Side-chain preferences of a minibinder against a PemK/MazF family toxin

The starting design is an 80-residue minibinder that sets one strand and one helix against its target, a bacterial PemK/MazF family toxin from a type II toxin-antitoxin system. All structures and outcomes described here are computed predictions, not measurements.

Target sequence: MTSWEVYEADLGWGPHPVVVISHPARATRKEFVEILDCATQRATRPPQDHEVVLGQSDGLDWPTFCKCDCIYAVPRGELKKHRGNVALERRRQIVRTVISAHGWNAL

Starting binder sequence: MLNDLRRFAELIIITFDGKFYLLRLFKDKNGKPYASLAPFGSDMEDKAEKLPVEELAKKYPNFKETAEGFLDLADRFLNQ

Modelled complex:
């Protein structure tokens, strides 16, 4: 696996999409990977400030919120089914949203 | 208390046995990194001792790599 791949994972509340955001060197080798969680239901409302909408170009069946306000470190074995890759424009959008949601832009 | 510590970020760690931990990273006014580790959703999230990352690594060696990876991720994102 590598950065920006989309997988299915179950973090304790059922299977749903996750986005790998680990540094590429870590994503290929390390026991734990850093991920963002996605909602399980179709995105039917405007996204909140911490959310980025992913879709079919990212490997998902419908519009889906990627939640950028909480970063998880999970064992790589918890990532089960590969779904696709986040498209380049949404990668940039996710990066900006993660930075803003965590206050990193005040560093 | 270390009054100059500013929370930099937080990360939820899911261990192999399905337990959840909250890792919080802080910086002092000089940029020195500190961390705290507590069970996620517990009373200890705000009460856990903030230690220099080196001291946390001695106490919890399995979490050192995750803290370093998280700092590296933040640096990578900010340099895009």
């Amino acid at each position: 696996m590598t950065s920006w791949e989309v997988y299915e994972a179950d973090l304790g509340w059922g299977p749903h999409p996750v986005v790998v955001i680990s540094h590429p060197a870590r994503a290929t080798r390390k026991e734990f990977v850093e991920i963002l969680d996605c909602a399980t239901q179709r995105a039917t409302r405007p996204p909140q400030d911490h959310e980025v909408v992913l879709g079919q170009s990212d490997g998902l069946d419908w519009p889906t919120f990627c939640k950028c306000d909480c970063i998880y470190a999970v064992p790589r074995g918890e990532l089960k089914k590969h779904r696709g890759n986040v498209a380049l424009e949404r990668r940039r959008q996710i990066v900006r949203t993660v930075i803003s949601a965590h206050g990193w832009n005040a560093l | 208390m270390l009054n100059d510590l500013r929370r930099f970020a937080e990360l939820i760690i899911i261990t192999f046995d399905g337990k959840f931990y909250l890792l919080r990273l802080f910086k002092d006014k000089n940029g020195k990194p500190y961390a705290s580790l507590a069970p996620f959703g517990s009373d200890m999230e705000d009460k856990a001792e903030k230690l220099p990352v080196e001291e946390l690594a001695k106490k919890y060696p399995n979490f050192k790599e995750t803290a370093e990876g998280f700092l590296d991720l933040a640096d990578r994102f900010l340099n895009q």

The binder's first strand pairs with a target strand through backbone hydrogen bonds from I12 and I14 to the target's I71 and A73. In the following loop, binder F16 rests against target E31, F32 and P75. The binder's second helix lays L73, A74, F77 and L78 across a largely nonpolar surface that includes target I21, V95, I99 and W104. Each round makes substitutions in the current lead, the best binder so far.

1. Together, I12→V, F77→N and L78→V are predicted to be harmful. In the lead, I12 touches target C70 and Y72, while F77 and L78 cover the patch around target I99 and W104. The variant cannot be placed reliably on the target. Loss of nonpolar surface is a plausible cause, but no single substitution can be blamed.

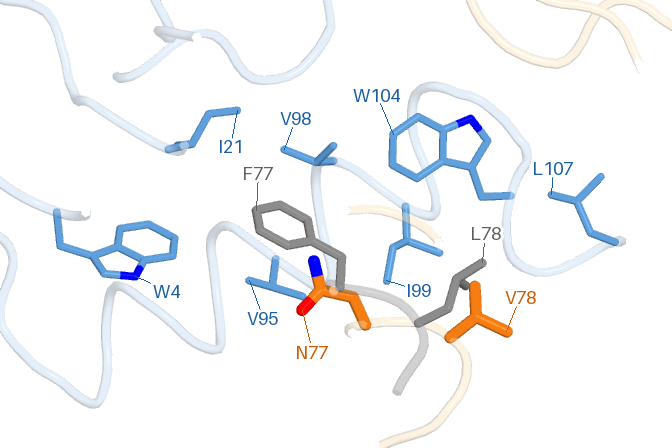
Binder F77→N and L78→V, with old side chains in gray, new ones in orange and target residues, including V95, I99 and W104, in blue. Throughout, dashed lines are the polar contacts of just the one model drawn; the discussion ignores those that don't recur across predictions.

2. With F77→M alone, the modelled interface deteriorates. The phenylalanine reaches from the helix to target W4, I21, V95, V98, I99 and W104, whereas the methionine variant has no dependable pose. The starting design appears to rely on the ring's broad coverage.

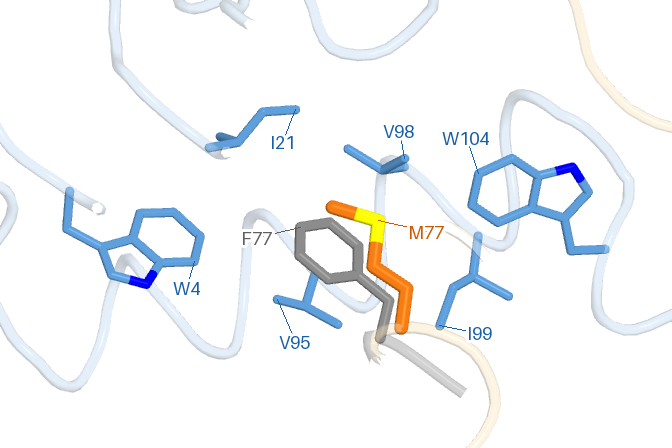
Binder F77→M among target W4, I21, V95, V98, I99 and W104.

3. The pair L11→K and E65→A is predicted to be harmful. Strand residue L11 originally lies against target I71, Y72 and A73, and helix residue E65 against target K30. No trustworthy pose emerges, so the cost could come from a charge in a nonpolar site, the shortened helix side chain or both.

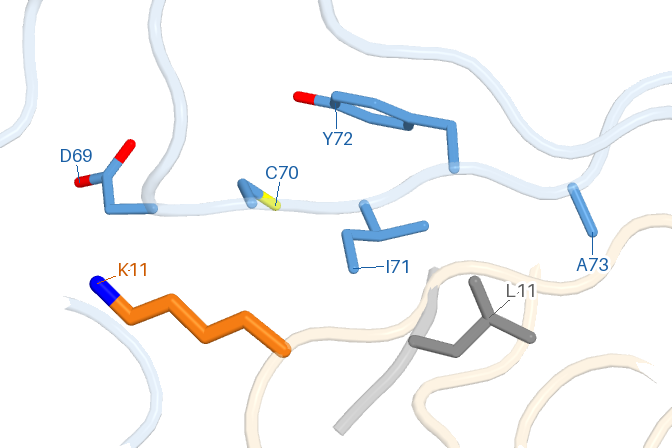
Binder L11→K, overlaid on the lead's pose, beside target I71, Y72 and A73.

4. Combining I12→G, I14→Q and R76→Y is predicted to be harmless, and the lead stays as it is. Both strand positions lose their original packing but keep their backbone hydrogen bonds, and Q14 now touches target P75. On the helix, Y76 gives up a hydrogen bond to target I21 and lies against H23 and P24. Strand pairing seems able to survive quite different side chains.

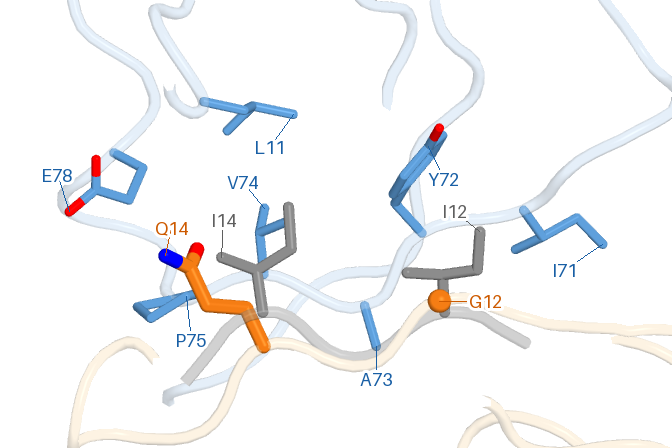
Binder I12→G and I14→Q along target I71, Y72, A73, V74 and P75.

5. Under L73→Y, the modelled interface deteriorates. This helix leucine fits against target I21 and E34, and the tyrosine variant finds no convincing placement. The larger ring may be too bulky for the space.

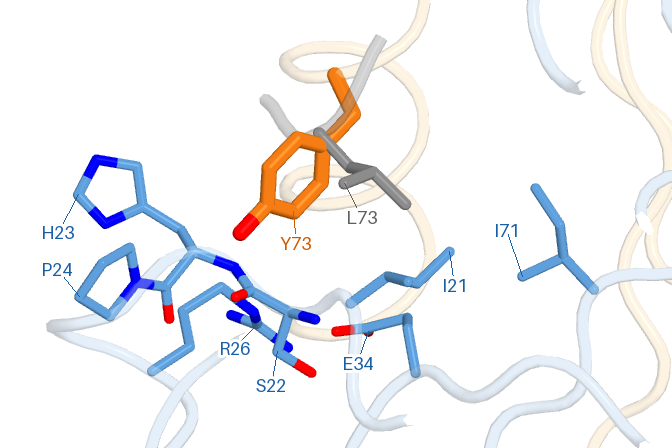
Binder L73→Y, superimposed on the lead's pose, near target I21, E34 and I71.

6. With E10→T and A74→I, the modelled interface improves greatly, and the variant becomes the current lead. Strand position 10 only grazes the target before and after, while helix position 74 keeps its contact with target W104. Binder D72 gains a contact with target H23, and binder F70 loses one with W104. Isoleucine may cover the tryptophan more fully, and threonine generally suits strands, but their contributions are not separated.

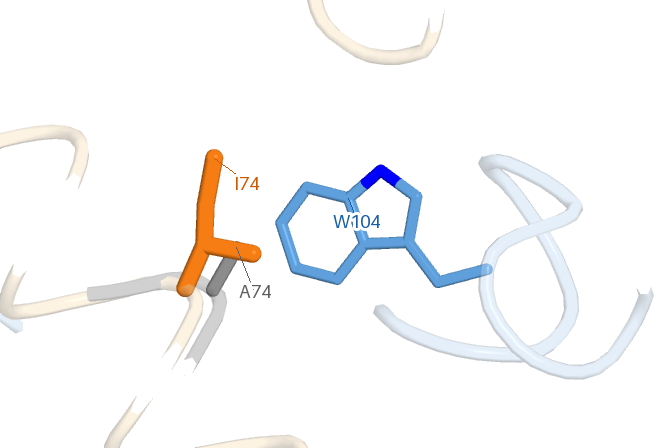
Binder A74→I against target W104.

7. The set I13→V, F16→L and E68→H is predicted to be very harmful. In the lead, I13 and F16 both touch target F32, while helix residue E68 only brushes target R26. The variant has no reliable pose. Thinner packing around F32 could contribute, as could the change at position 68.

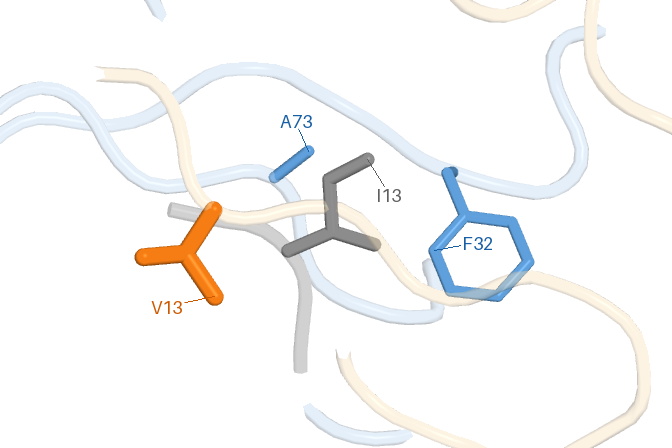
Binder I13→V, overlaid on the lead's pose, beside target F32 and A73.

8. When F16→L is paired with E65→Q, the modelled interface deteriorates sharply. Leucine keeps none of the ring's steady contacts with target E31, F32 and P75, and binder L11 shifts its packing from target I71 and Y72 to C70. Q65 retains the glutamate's contacts and adds a backbone hydrogen bond to target R26. The missing ring is a likely cause, though it is not isolated.

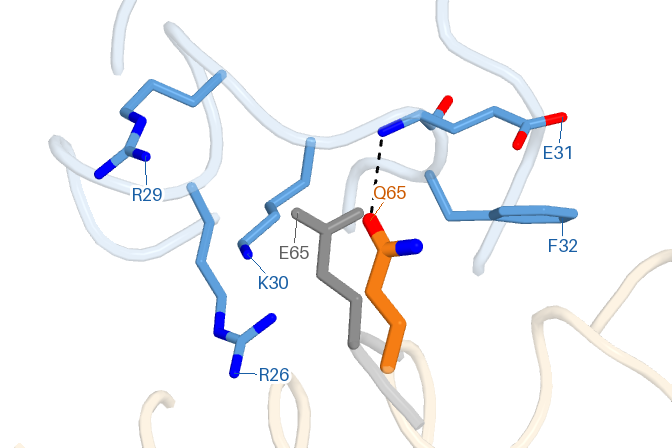
Binder E65→Q near target R26, K30, E31 and F32.

9. Making T15→H and E65→T together is predicted to be strongly harmful. Strand position 15 remains marginal to the interface. T65 hydrogen-bonds to target R26 but abandons K30 and the backbone of E31, and binder L11 loses target Y72 and A73. The short, branched threonine may seat the helix differently and disturb the strand in turn.

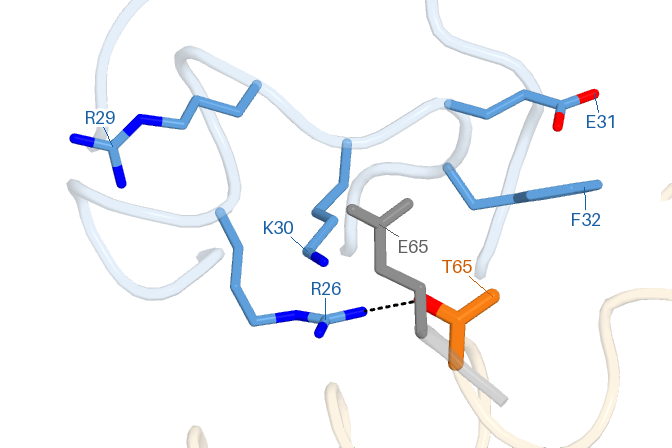
Binder E65→T with target R26, K30, E31 and F32.

10. After L11→F, R76→Y and F77→Y, the modelled interface deteriorates. F11 merely skims target I71, where leucine lay along I71, Y72 and A73. Y76 lacks the arginine's hydrogen bonds to the target backbone, and Y77 no longer reaches target I21. A ring may fit poorly at 11, or a hydroxyl in the nonpolar site at 77.

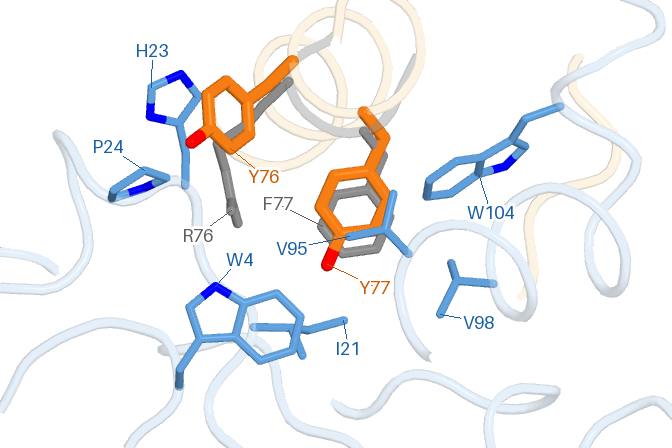
Binder R76→Y and F77→Y facing target I21, H23, P24, V95 and W104.

11. On its own, E68→N is predicted to be harmful. Both side chains make only glancing contact with target R26, and binder I12 loses its contact with target C70. The contacts explain little here, although glutamate may offer longer-range attraction to the arginine and favors a helix more than asparagine does.

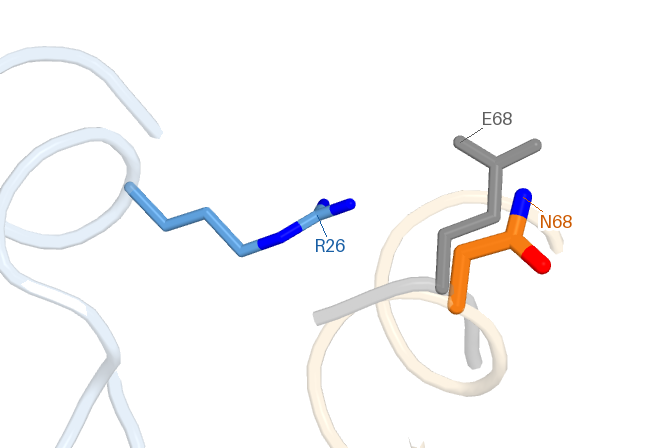
Binder E68→N near target R26.

12. The substitutions E65→Q and D72→L are predicted to be very harmful. Q65 adds hydrogen bonds, and L72 still lies against target H23 and R26, but the aspartate's salt bridge to R26 is gone. Removing two negative charges from the helix beside target R26 and K30 plausibly outweighs the added contacts.

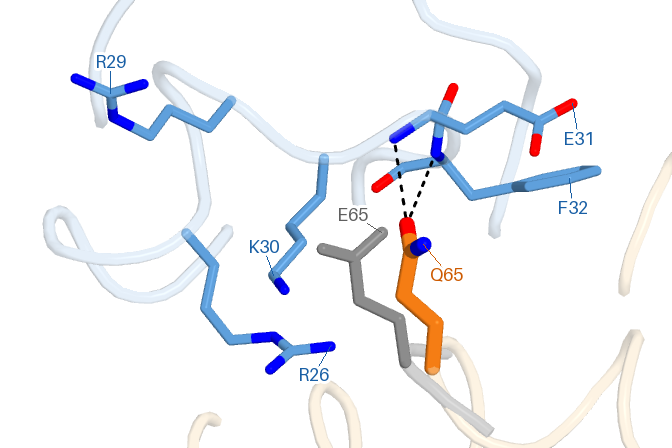
Binder E65→Q alongside target R26, R29, K30, E31 and F32.

13. With I14→W, T15→M and R76→Y, the modelled interface fares about the same, and the lead is retained. The strand appears to slip by one residue: M15 takes over the backbone bond to target A73, binder I13 pairs with target I71, and W14 turns toward target F32. Y76 hydrogen-bonds to target W4. These new contacts may roughly offset those lost.

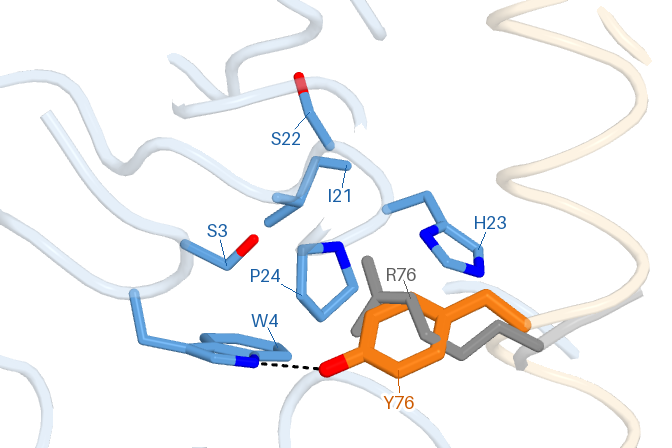
Binder R76→Y beside target W4, H23 and P24.

14. The single substitution E68→W makes the modelled interface deteriorate severely. The glutamate's slight contact with target R26 cannot account for this, and the variant has no dependable pose to inspect. As with asparagine, the loss of negative charge may matter, here perhaps compounded by bulk.

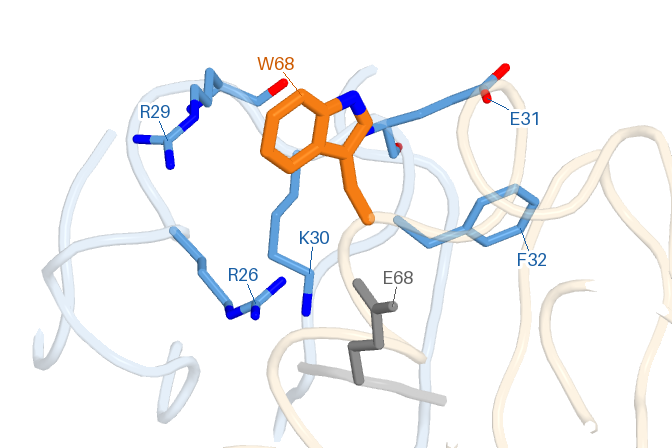
Binder E68→W, laid onto the lead's pose, near target R26, R29 and K30.

15. Jointly, L73→A and L78→F are predicted to be highly harmful. In the lead, L73 meets target I21 and E34, and L78 meets target I99 and W104. The variant's placement is uncertain. Alanine may leave a gap, or phenylalanine may crowd its neighbors.

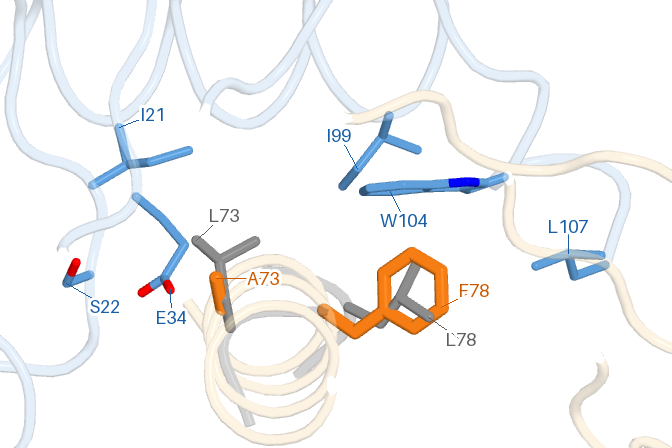
Binder L73→A and L78→F with target I21, E34, I99 and W104.

16. I14→K is predicted to be helpful and is carried into the current lead. Isoleucine lay against target L11, Y72 and V74. Lysine keeps the V74 contact and the backbone bond to A73, and adds a salt bridge with target E78 and a hydrogen bond to the backbone of target D10. Its long, charged side chain seems to engage polar partners that isoleucine cannot.

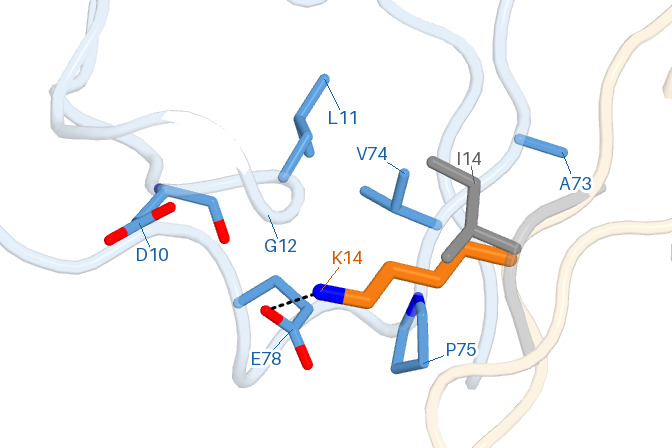
Binder I14→K among target D10, A73, V74 and E78.

17. G31→N is predicted to be harmless and is not carried forward. Neither residue at this position in the binder's third strand makes steady contact with the target, which probably explains the indifference.

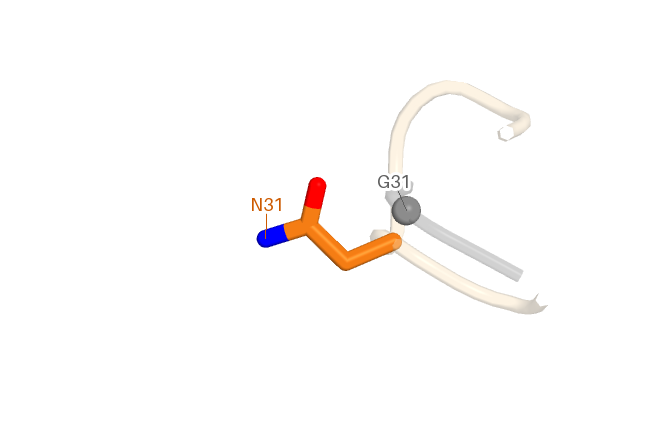
Binder G31→N, with no target residue close enough to be drawn.

18. With F16→Y, R76→Y and F77→M, the modelled interface improves, giving a new lead. Y16 preserves the ring's packing and adds a hydrogen bond to target E31. Y76 stays against target H23 and P24 without the arginine's hydrogen bonds, while M77 keeps target I21, V95 and V98 but loses I99 and W104. The new bond at 16 is an attractive explanation, but no substitution is isolated. Methionine at 77 was harmful in round 2, so its acceptance here presumably depends on the other changes.

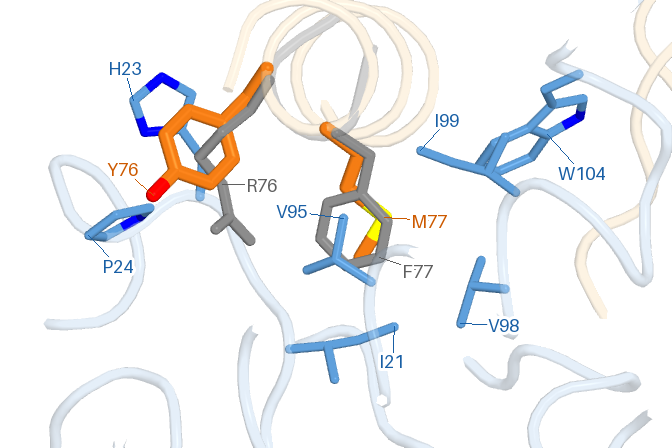
Binder R76→Y and F77→M against target I21, H23, P24, V95 and V98.

The best design overall is the round 18 variant, which carries E10→T, I14→K, F16→Y, A74→I, R76→Y and F77→M. Its interface is modelled with confidence and ranks far above that of the starting design.

Final binder sequence: MLNDLRRFATLIIKTYDGKFYLLRLFKDKNGKPYASLAPFGSDMEDKAEKLPVEELAKKYPNFKETAEGFLDLIDYMLNQ

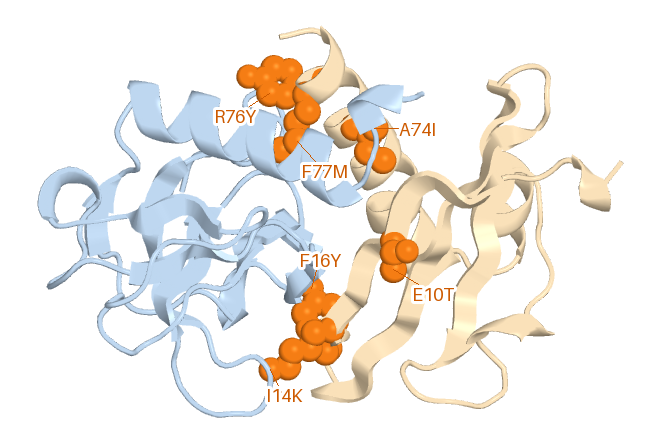
The final complex, with the target in pale blue, the binder in pale orange and side chains that differ from the start as orange spheres.

Against this target, the predictions favor a binder strand that pairs with the backbone of target I71 and A73, with leucine at binder position 11 and lysine at 14 to reach target E78. They favor an aromatic ring at 16 against target F32 and P75, with tyrosine also able to bond to E31. On the binder helix, they favor leucine at 73 and nonpolar side chains at 74, 77 and 78 to cover the surface from target I21 to W104. Position 76 accepts arginine or tyrosine, whereas methionine at 77 is tolerated only in some contexts.

The predictions also favor keeping binder E65, E68 and D72 acidic near target R26 and K30. Every variant that removes one of these charges fares worse, although only position 68 is tested alone. The other change most clearly disfavored is tyrosine at 73. On the weaker evidence of combined substitutions, the predictions also argue against lysine or phenylalanine at 11, leucine at 16 and polar groups at 77.